# Shaping a minibinder for a bacterial deaminase/reductase

This site on a bacterial deaminase/reductase mixes oily and aromatic side chains with histidines, charged groups and exposed loop backbone. A binder has to cover the greasy patches without stranding polar groups away from water, while keeping its own fold. Ours is a helical minibinder of 66 residues.

Target sequence: MKTEKSRITIHMVSSLDGFIAKKDGSVSWMHSKDTYEKGVELTKEYIAKFLESIDCYIMGSRTYEHAIELGWPYGEIPVFVLTNRNLKTDKKSVQFLSGDLNEIVSDRLKTQYENIWMVGGTMLTKEFLRLGLADEINITIIPTLLGSGTLFFDYIEKEISLHLKDVTAFKDGMVEIVYQIKKE

Starting binder: MNIAEFAFLFKYRLRVYGTDIESLEKRLKILEKLAEKYKDNPKMYNFAKNLIEFVKEFIEEVKEEQ

Here is the predicted structure of the unmutated complex.
């Protein structure tokens, strides 16, 4: 029933030069001290609308386990953990799925959810790109050059065309860009 | 794990839902125990320390609004 509005969005946050972490694991660089007077203000109301727009999250098991330990940042929004491991949870918003990714996407995700966010890890994200299962990229760029660290995309081994859907600049110098991924 | 994306959502949820000082201080204690657990794992230690810093800064913001 519900296919043309459903989308899987890769959510990325990185430095301008494409890194998602320093080599030492620090994210201190995500504390922007910049100012851009023309930018959109990140009010509590703006952020709340941003969080509420996400209908579900998908992730790998390592991302799930780290989120449990570090402090669950997904609220009560449905979360699907794609894993062959036998994991258990007392979070009623969490389900563990295994099997063919094409079937999971077509039968479980796109039939029920419109705004589906892929939040990692890197290997699962690359597999979604390789299989043509990702529809959009939403990237937030922090106004910093890190110079080295962990790349979000190391090498995806093909050129993929994108269509620009939206750009938002914020008062703290962050830039959000939404791209649609063009299918072959 | 994409730690930048995790930290981004962590900070966003903190700003929207983290208005209770007592709950924020409980979260801070959990993170401090986690940092001690990872003191021999530099990457996890540094990441936990950054989350602690974010919570401490937010606690001060909430106190200033009261």
């Amino acid at each position: 029933m519900k296919t043309e509005k459903s989308r899987i969005t890769i959510h990325m946050v990185s430095s301008l030069d494409g890194f998602i972490a320093k080599k030492d694991g620090s994210v201190s660089w995500m504390h922007s001290k910049d100012t851009y007077e023309k930018g959109v203000e990140l009010t509590k109301e703006y952020i709340a609308k941003f969080l509420e727009s996400i209908d579900c999250y998908i992730m790998g098991s390592r991302t799930y386990e780290h989120a449990i330990e570090l402090g669950w940042p997904y609220g009560e929004i449905p979360v699907f953990v794609l894993t062959n491991r036998n994991l258990k949870t007392d979070k009623k918003s969490v389900q563990f799925l295994s099997g063919d990714l094409n079937e999971i996407v077509s039968d479980r995700l796109k039939t029920q959810y419109e705004n589906i966010w892929m939040v990692g890890g890197t290997m699962l994200t690359k597999e979604f790109l390789r299989l043509g299962l990702a529809d959009e990229i939403n990237i937030t760029i922090i106004p910093t050059l890190l110079g080295s660290g962990t790349l979000f995309f190391d090498y995806i081994e093909k050129e993929i065309s994108l269509h620009l859907k939206d750009v938002t600049a914020f008062k703290d110098g962050m830039v959000e860009i939404v791209y649609q991924i063009k299918k072959e | 794990m994409n730690i930048a994306e995790f930290a981004f959502l962590f900070k966003y949820r903190l700003r929207v839902y983290g208005t209770d000082i007592e709950s924020l201080e409980k979260r801070l204690k959990i993170l401090e125990k986690l940092a001690e657990k990872y003191k021999d794992n530099p990457k996890m230690y540094n990441f936990a320390k950054n989350l602690i810093e974010f919570v401490k800064e937010f606690i001060e913001e909430v106190k200033e609004e009261q």

Every structure here, and the effect of every mutation, is computed by a model rather than measured. Each mutant alters the binder and is compared with the reference, the best design so far, which at first is the starting binder.

## Helix 3 and the front of helix 1

Problem: What does M44→G + L51→P, both in helix 3, do to predicted binding?

Solution: It becomes much weaker. Both original side chains lie against target L70; proline still does, but glycine has no lasting contact. Glycine is flexible and proline lacks a backbone NH, so either may unsettle the helix.

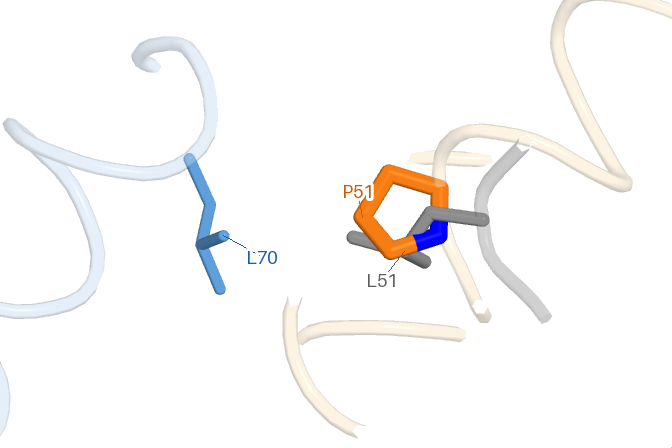
Binder L51→P beside target L70, with the old side chain gray, the new one orange and target residues blue. Throughout, dashed lines are the polar contacts of just the one model drawn; the description keeps to bonds found in a majority of the models.

Problem: How does proline fare at the start of helix 1, in I3→P?

Solution: This is a better predicted binder and becomes the reference. Isoleucine touches target A21, G25 and V27, whereas proline touches target I20 and A21. Binder E57 also gains a hydrogen bond to target H31. A helix's first turn needs no backbone NH for its own hydrogen bonds, which may be why proline fits.

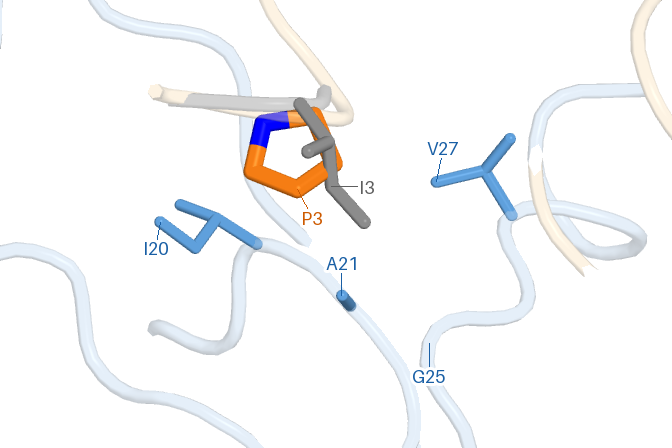
Binder I3→P with target I20, A21, G25 and V27.

Problem: What follows from N2→D + L9→I, in the opening loop and helix 1?

Solution: Predicted binding is far weaker. In the reference, N2 meets target I20 and F152, and L9 meets target H11 and Y74. The mutant cannot be placed reliably, so contacts cannot tell us which mutation is responsible.

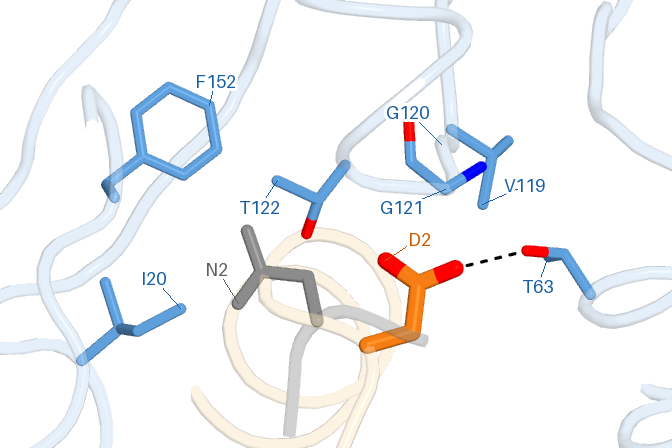
Binder N2→D with target I20, T63, V119, G120, G121, T122 and F152.

Problem: What does an aromatic ring do early in helix 1, with P3→Y?

Solution: Predicted binding hardly moves, and proline stays. Tyrosine touches the same target I20 and A21, suggesting room for a large side chain but no reward for it.

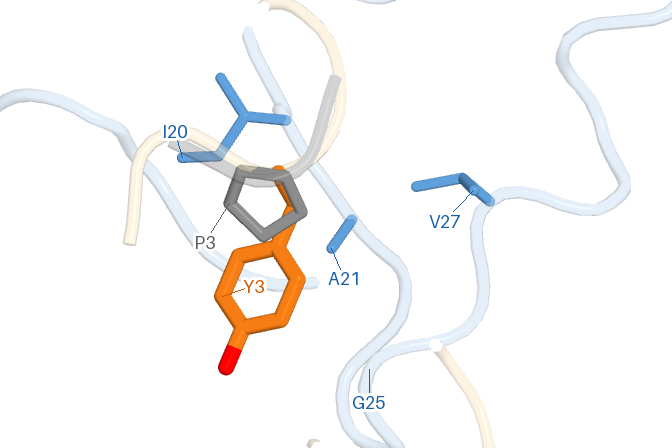
Binder P3→Y with target I20, A21, G25 and V27.

Problem: What happens when K43→Q removes a charge from helix 3?

Solution: The prediction is about even, so lysine remains. Both residues rest against target D24 and G25, and glutamine adds a hydrogen bond to the backbone of target K23. Despite the nearby aspartate, the positive charge seems dispensable.

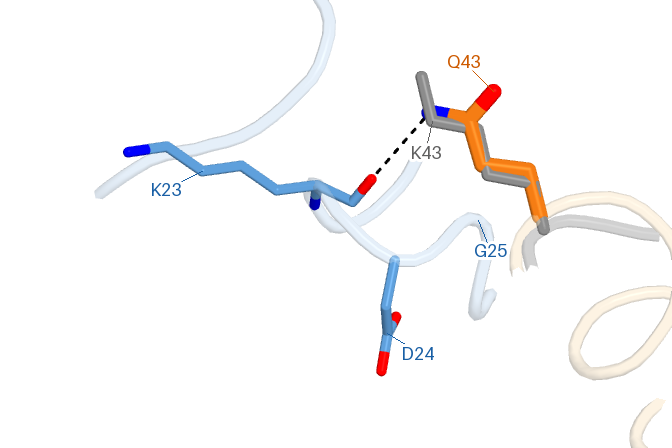
Binder K43→Q with target K23, D24 and G25.

## Helix 1 and its neighboring helices

Problem: How does P3→V + R15→E + L34→A, spanning helices 1 and 2, compare?

Solution: The combination is expected to help, and it becomes the reference. Valine trades proline's partners, target I20 and A21, for target V27. Glutamate stays against target I47 but loses arginine's hydrogen bond to the backbone of target L42. Alanine keeps target L70 and lets go of E69. New nonpolar contacts, including binder A4 with target M30 and binder L9 with target Y57, suggest that helix 1 settles more snugly, though no single mutation can take the credit.

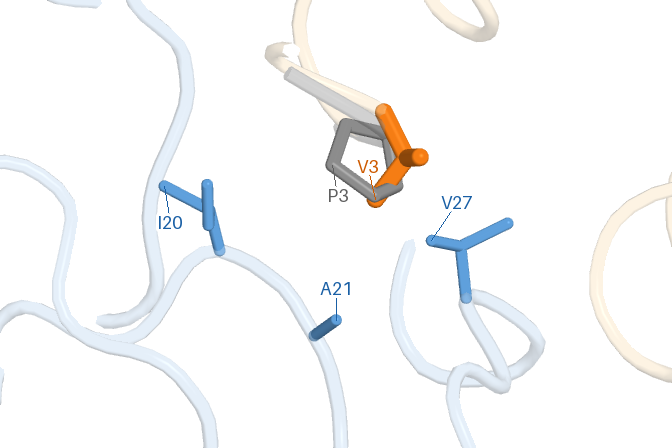
Binder P3→V with target I20, A21 and V27.

Problem: What comes of replacing a ring in helix 1 through Y12→M?

Solution: Predicted binding is much the same, and the reference stands. Tyrosine covers target I47, F50 and L51, while methionine keeps I47 and F50. A flexible, oily chain apparently serves this nonpolar patch about as well.

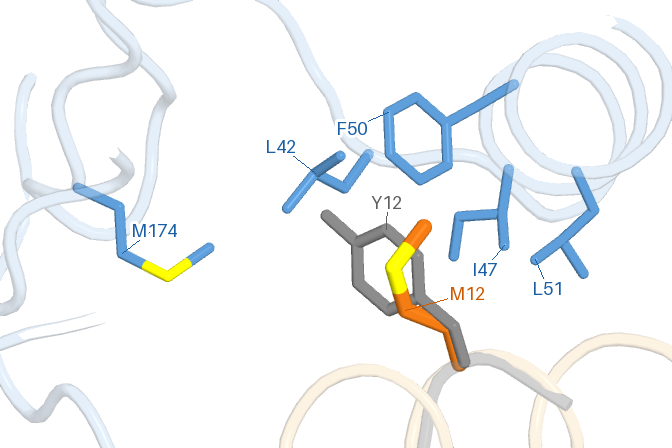
Binder Y12→M with target L42, I47, F50, L51 and M174.

Problem: Where does V16→I + F47→Y + A48→Q, in helices 1 and 3, leave us?

Solution: It gives a much poorer predicted binder. In the reference, V16 sits against target I47, A48 and L51, binder F47 lies between target V27 and L70, and binder A48 grazes target L70. The mutant has no dependable placement. Polar groups beside target L70 could be costly, but that is a guess.

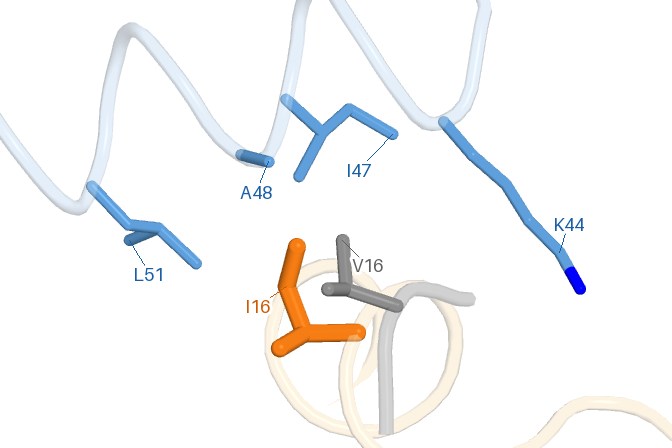
Binder V16→I with target K44, I47, A48 and L51.

Problem: And what about V16→L + K43→H, in the same helices?

Solution: Predicted binding holds level, and neither mutation is kept. Leucine retains target I47 and A48 and exchanges L51 for K44. Histidine keeps target G25 but loses D24, again suggesting that position 43 is undemanding.

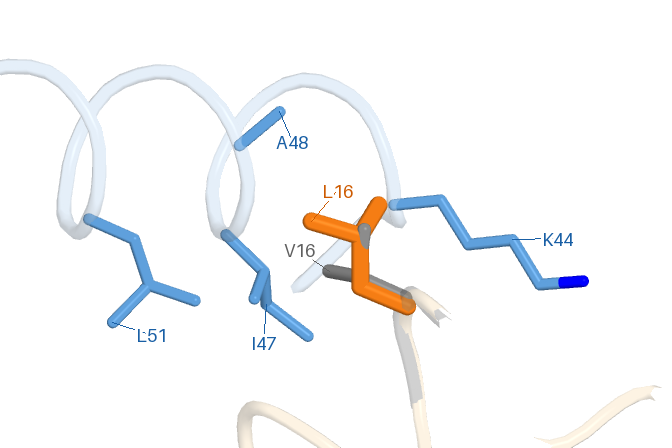
Binder V16→L with target K44, I47, A48 and L51.

## The N-terminus and the middle of helix 1

Problem: What results from N2→D + R13→F, in the opening loop and helix 1?

Solution: Predicted binding is stronger, and this mutant becomes the reference. Aspartate touches target F152, just as asparagine does. Phenylalanine gives up arginine's hydrogen bond to the backbone of target P73, keeps target L51, P73 and Y74, and reaches Y57 and I77. Binder R27 gains a hydrogen bond to the backbone of target W72. A ring filling a greasy pocket is the likely explanation, although it is not tested alone. Since N2→D is accepted here, suspicion for the earlier loss shifts toward L9→I.

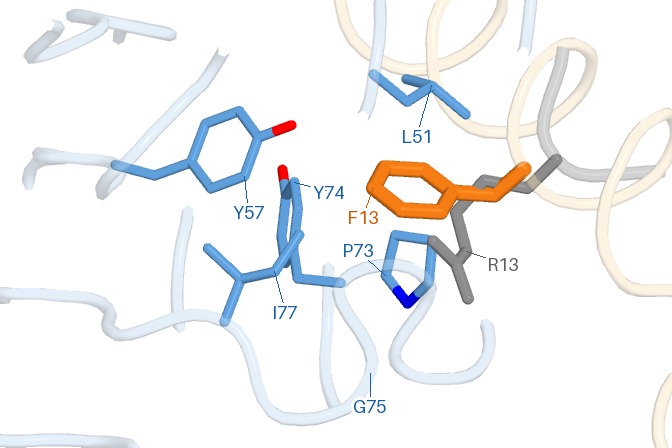
Binder R13→F with target L51, Y57, P73, Y74, G75 and I77.

Problem: How does M1→L, at the very tip of the chain, perform?

Solution: The two designs are comparable predicted binders, so methionine stays. Leucine holds target T63 and H66 but misses L70, a contact this position seems able to spare.

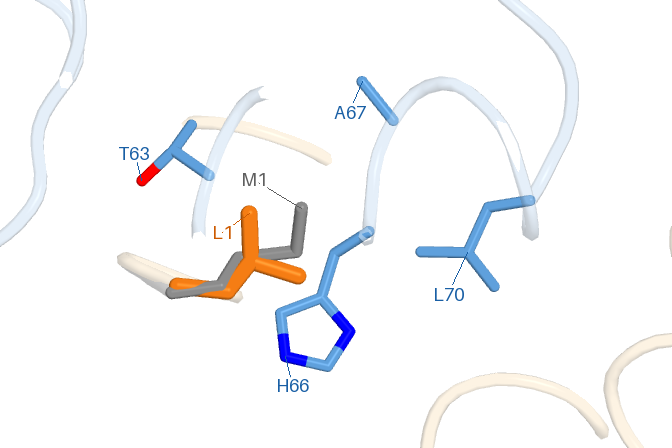
Binder M1→L with target T63, H66, A67 and L70.

Problem: What is the effect of F10→I + T19→I, in helix 1 and the following loop?

Solution: The pair is expected to hurt badly. F10 only brushes target L70, G71 and P73, and its replacement brushes just P73. Position 19 skims target K44 either way. Such faint contacts explain little, but binder L9 loses target H11 and Y57, and binder Y38 loses its hydrogen bond to target H66. The damage may therefore be indirect, through the binder's own packing.

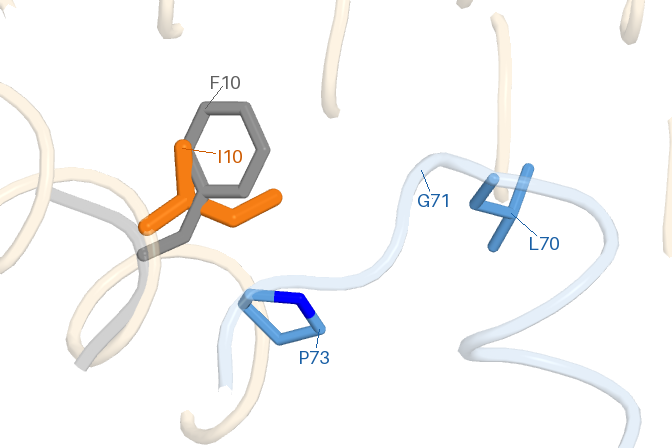
Binder F10→I with target L70, G71 and P73.

## The binding face of helix 1

Problem: What happens when E15→F swaps a charge for a ring late in helix 1?

Solution: Predicted binding falls sharply. Both side chains touch target I47, yet the binder now adopts a different pose, which that contact does not explain. Perhaps a ring at this edge, where both arginine and glutamate fit, encourages another arrangement.

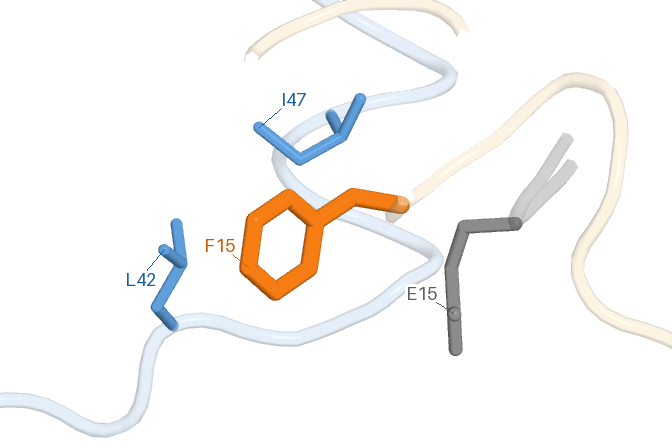
Binder E15→F with target L42 and I47.

Problem: How does E5→H + E15→V + V16→W, all along helix 1, turn out?

Solution: This is a far poorer predicted binder. E5 hydrogen-bonds to target H11 and lies against V119, whereas histidine merely grazes V119. Valine at 15 has only a faint hold on target I47 and L51. Tryptophan keeps target L51 but leaves I47 and A48 for Y74. The binder shifts, and its M1 loses target T63, H66 and L70. The missing hydrogen bond and the added bulk are both plausible causes.

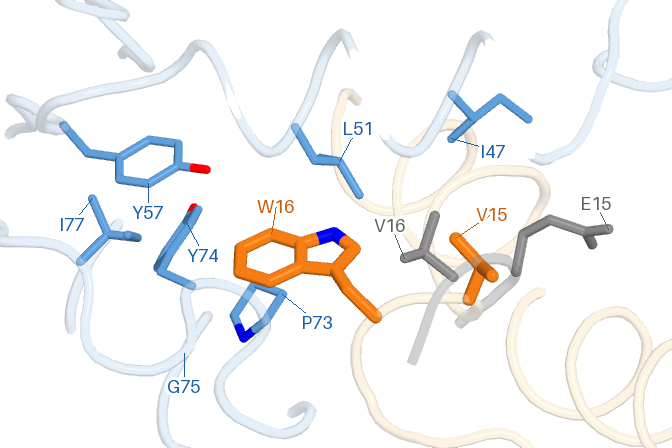
Binder V16→W and E15→V with target I47, L51, Y57, P73, Y74, G75 and I77.

Problem: What should we expect from A7→P + Y12→E, also in helix 1?

Solution: Predicted binding is much weaker. Proline keeps alanine's contact with target M30 and adds V27, but beyond the first turn it may distort the helix. Glutamate touches target I47 and F50, as methionine does in Y12→M, but brings a charge to an oily surface. Binder M1 again loses its contacts, and either mutation could be responsible.

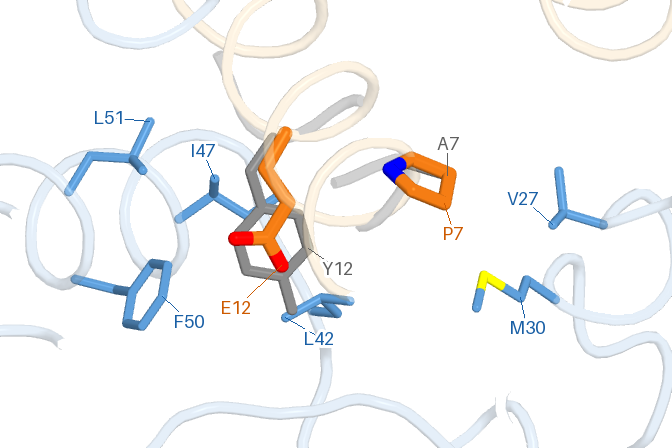
Binder Y12→E and A7→P with target V27, M30, L42, I47, F50 and L51.

Problem: How does L9→T + A48→L, in helices 1 and 3, change the prediction?

Solution: These mutations are expected to hurt considerably. Threonine leaves leucine's partners, target H11 and Y57, for P73 and Y74. Leucine at 48 presses on target L70, which alanine only grazes, and binder M1 comes away. Threonine, like isoleucine, branches close to the backbone and may fit position 9 poorly, though neither is tested alone.

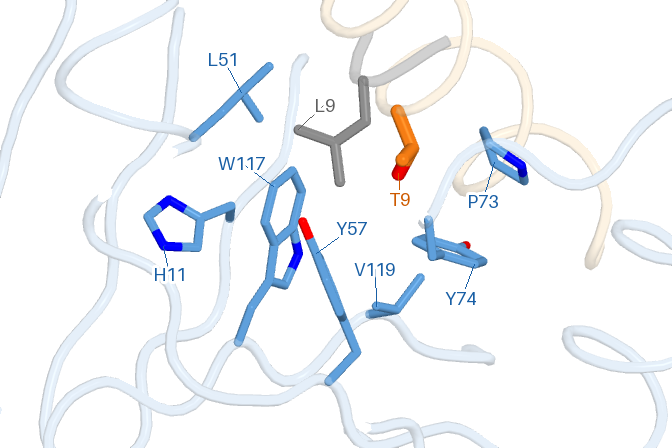
Binder L9→T with target H11, L51, Y57, P73, Y74, W117 and V119.

Problem: What does F13→L + L31→E + F47→Y, one mutation per helix, produce?

Solution: The result is a much poorer predicted binder in a different pose. Position 13 leaves the pocket around target Y57 and Y74 for target M30. Glutamate scarcely reaches target L70, against which binder L31 rests, and tyrosine at 47 keeps target L70 but loses V27. Several nonpolar contacts weaken together, so the cause cannot be singled out.

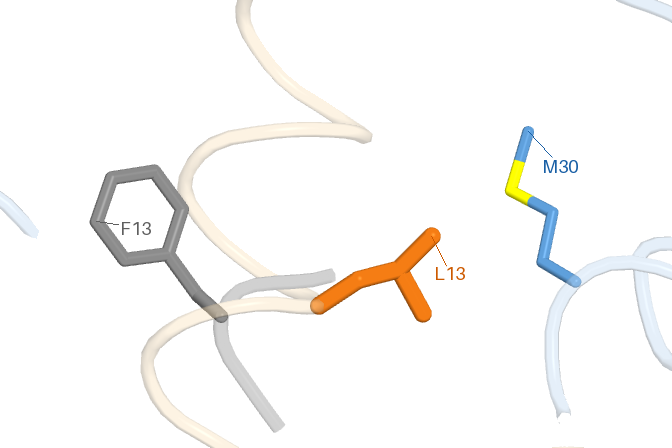
Binder F13→L with target M30, the old binder laid onto the new pose.

## The whole interface

The best design is the reference set by N2→D + R13→F. Relative to the start it carries N2→D + I3→V + R13→F + R15→E + L34→A, and it is a far better predicted binder with a confidently modelled interface.

Final binder: MDVAEFAFLFKYFLEVYGTDIESLEKRLKILEKAAEKYKDNPKMYNFAKNLIEFVKEFIEEVKEEQ

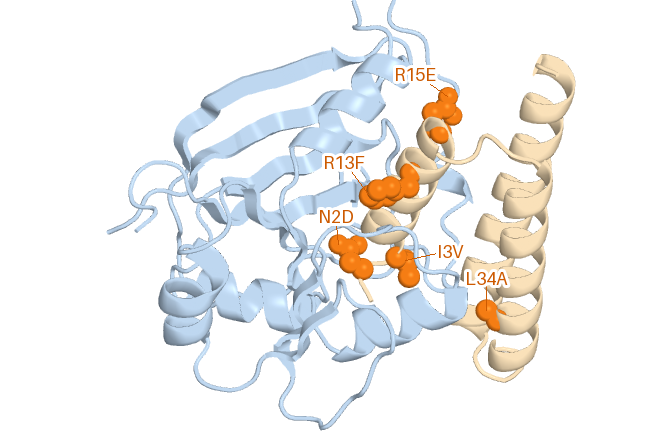
The final complex, with the target pale blue, the binder pale orange and side chains that differ from the start as orange spheres.

The predictions favor a largely nonpolar face on helix 1. Small A4 and A7 sit by target M30, F6 covers target A67, L70 and P73, and F8 meets target H11, V13, F50 and T140. The favored design has leucine at 9 and phenylalanine at 13, in the pocket of target L51, Y57, P73, Y74 and I77. Facing target I47, position 12 accepts tyrosine or methionine, and position 16 valine or leucine. Binder L31, A34 and F47 cover target L70.

Polar side chains complete the modelled interface, though most are untested. Binder E5 bonds to target H11, K37 and Y38 to target E69, and R27, N46 and N50 to target backbone. Positions 1, 3 and 43 allow some variety.

The clearest thing to avoid is phenylalanine at 15. On evidence from combined mutations only, the predictions also disfavor proline or glycine deep in a helix, charge at 12 or 31, isoleucine or threonine at 9, tryptophan at 16, tyrosine at 47, larger residues at 48, and replacing E5 or F10.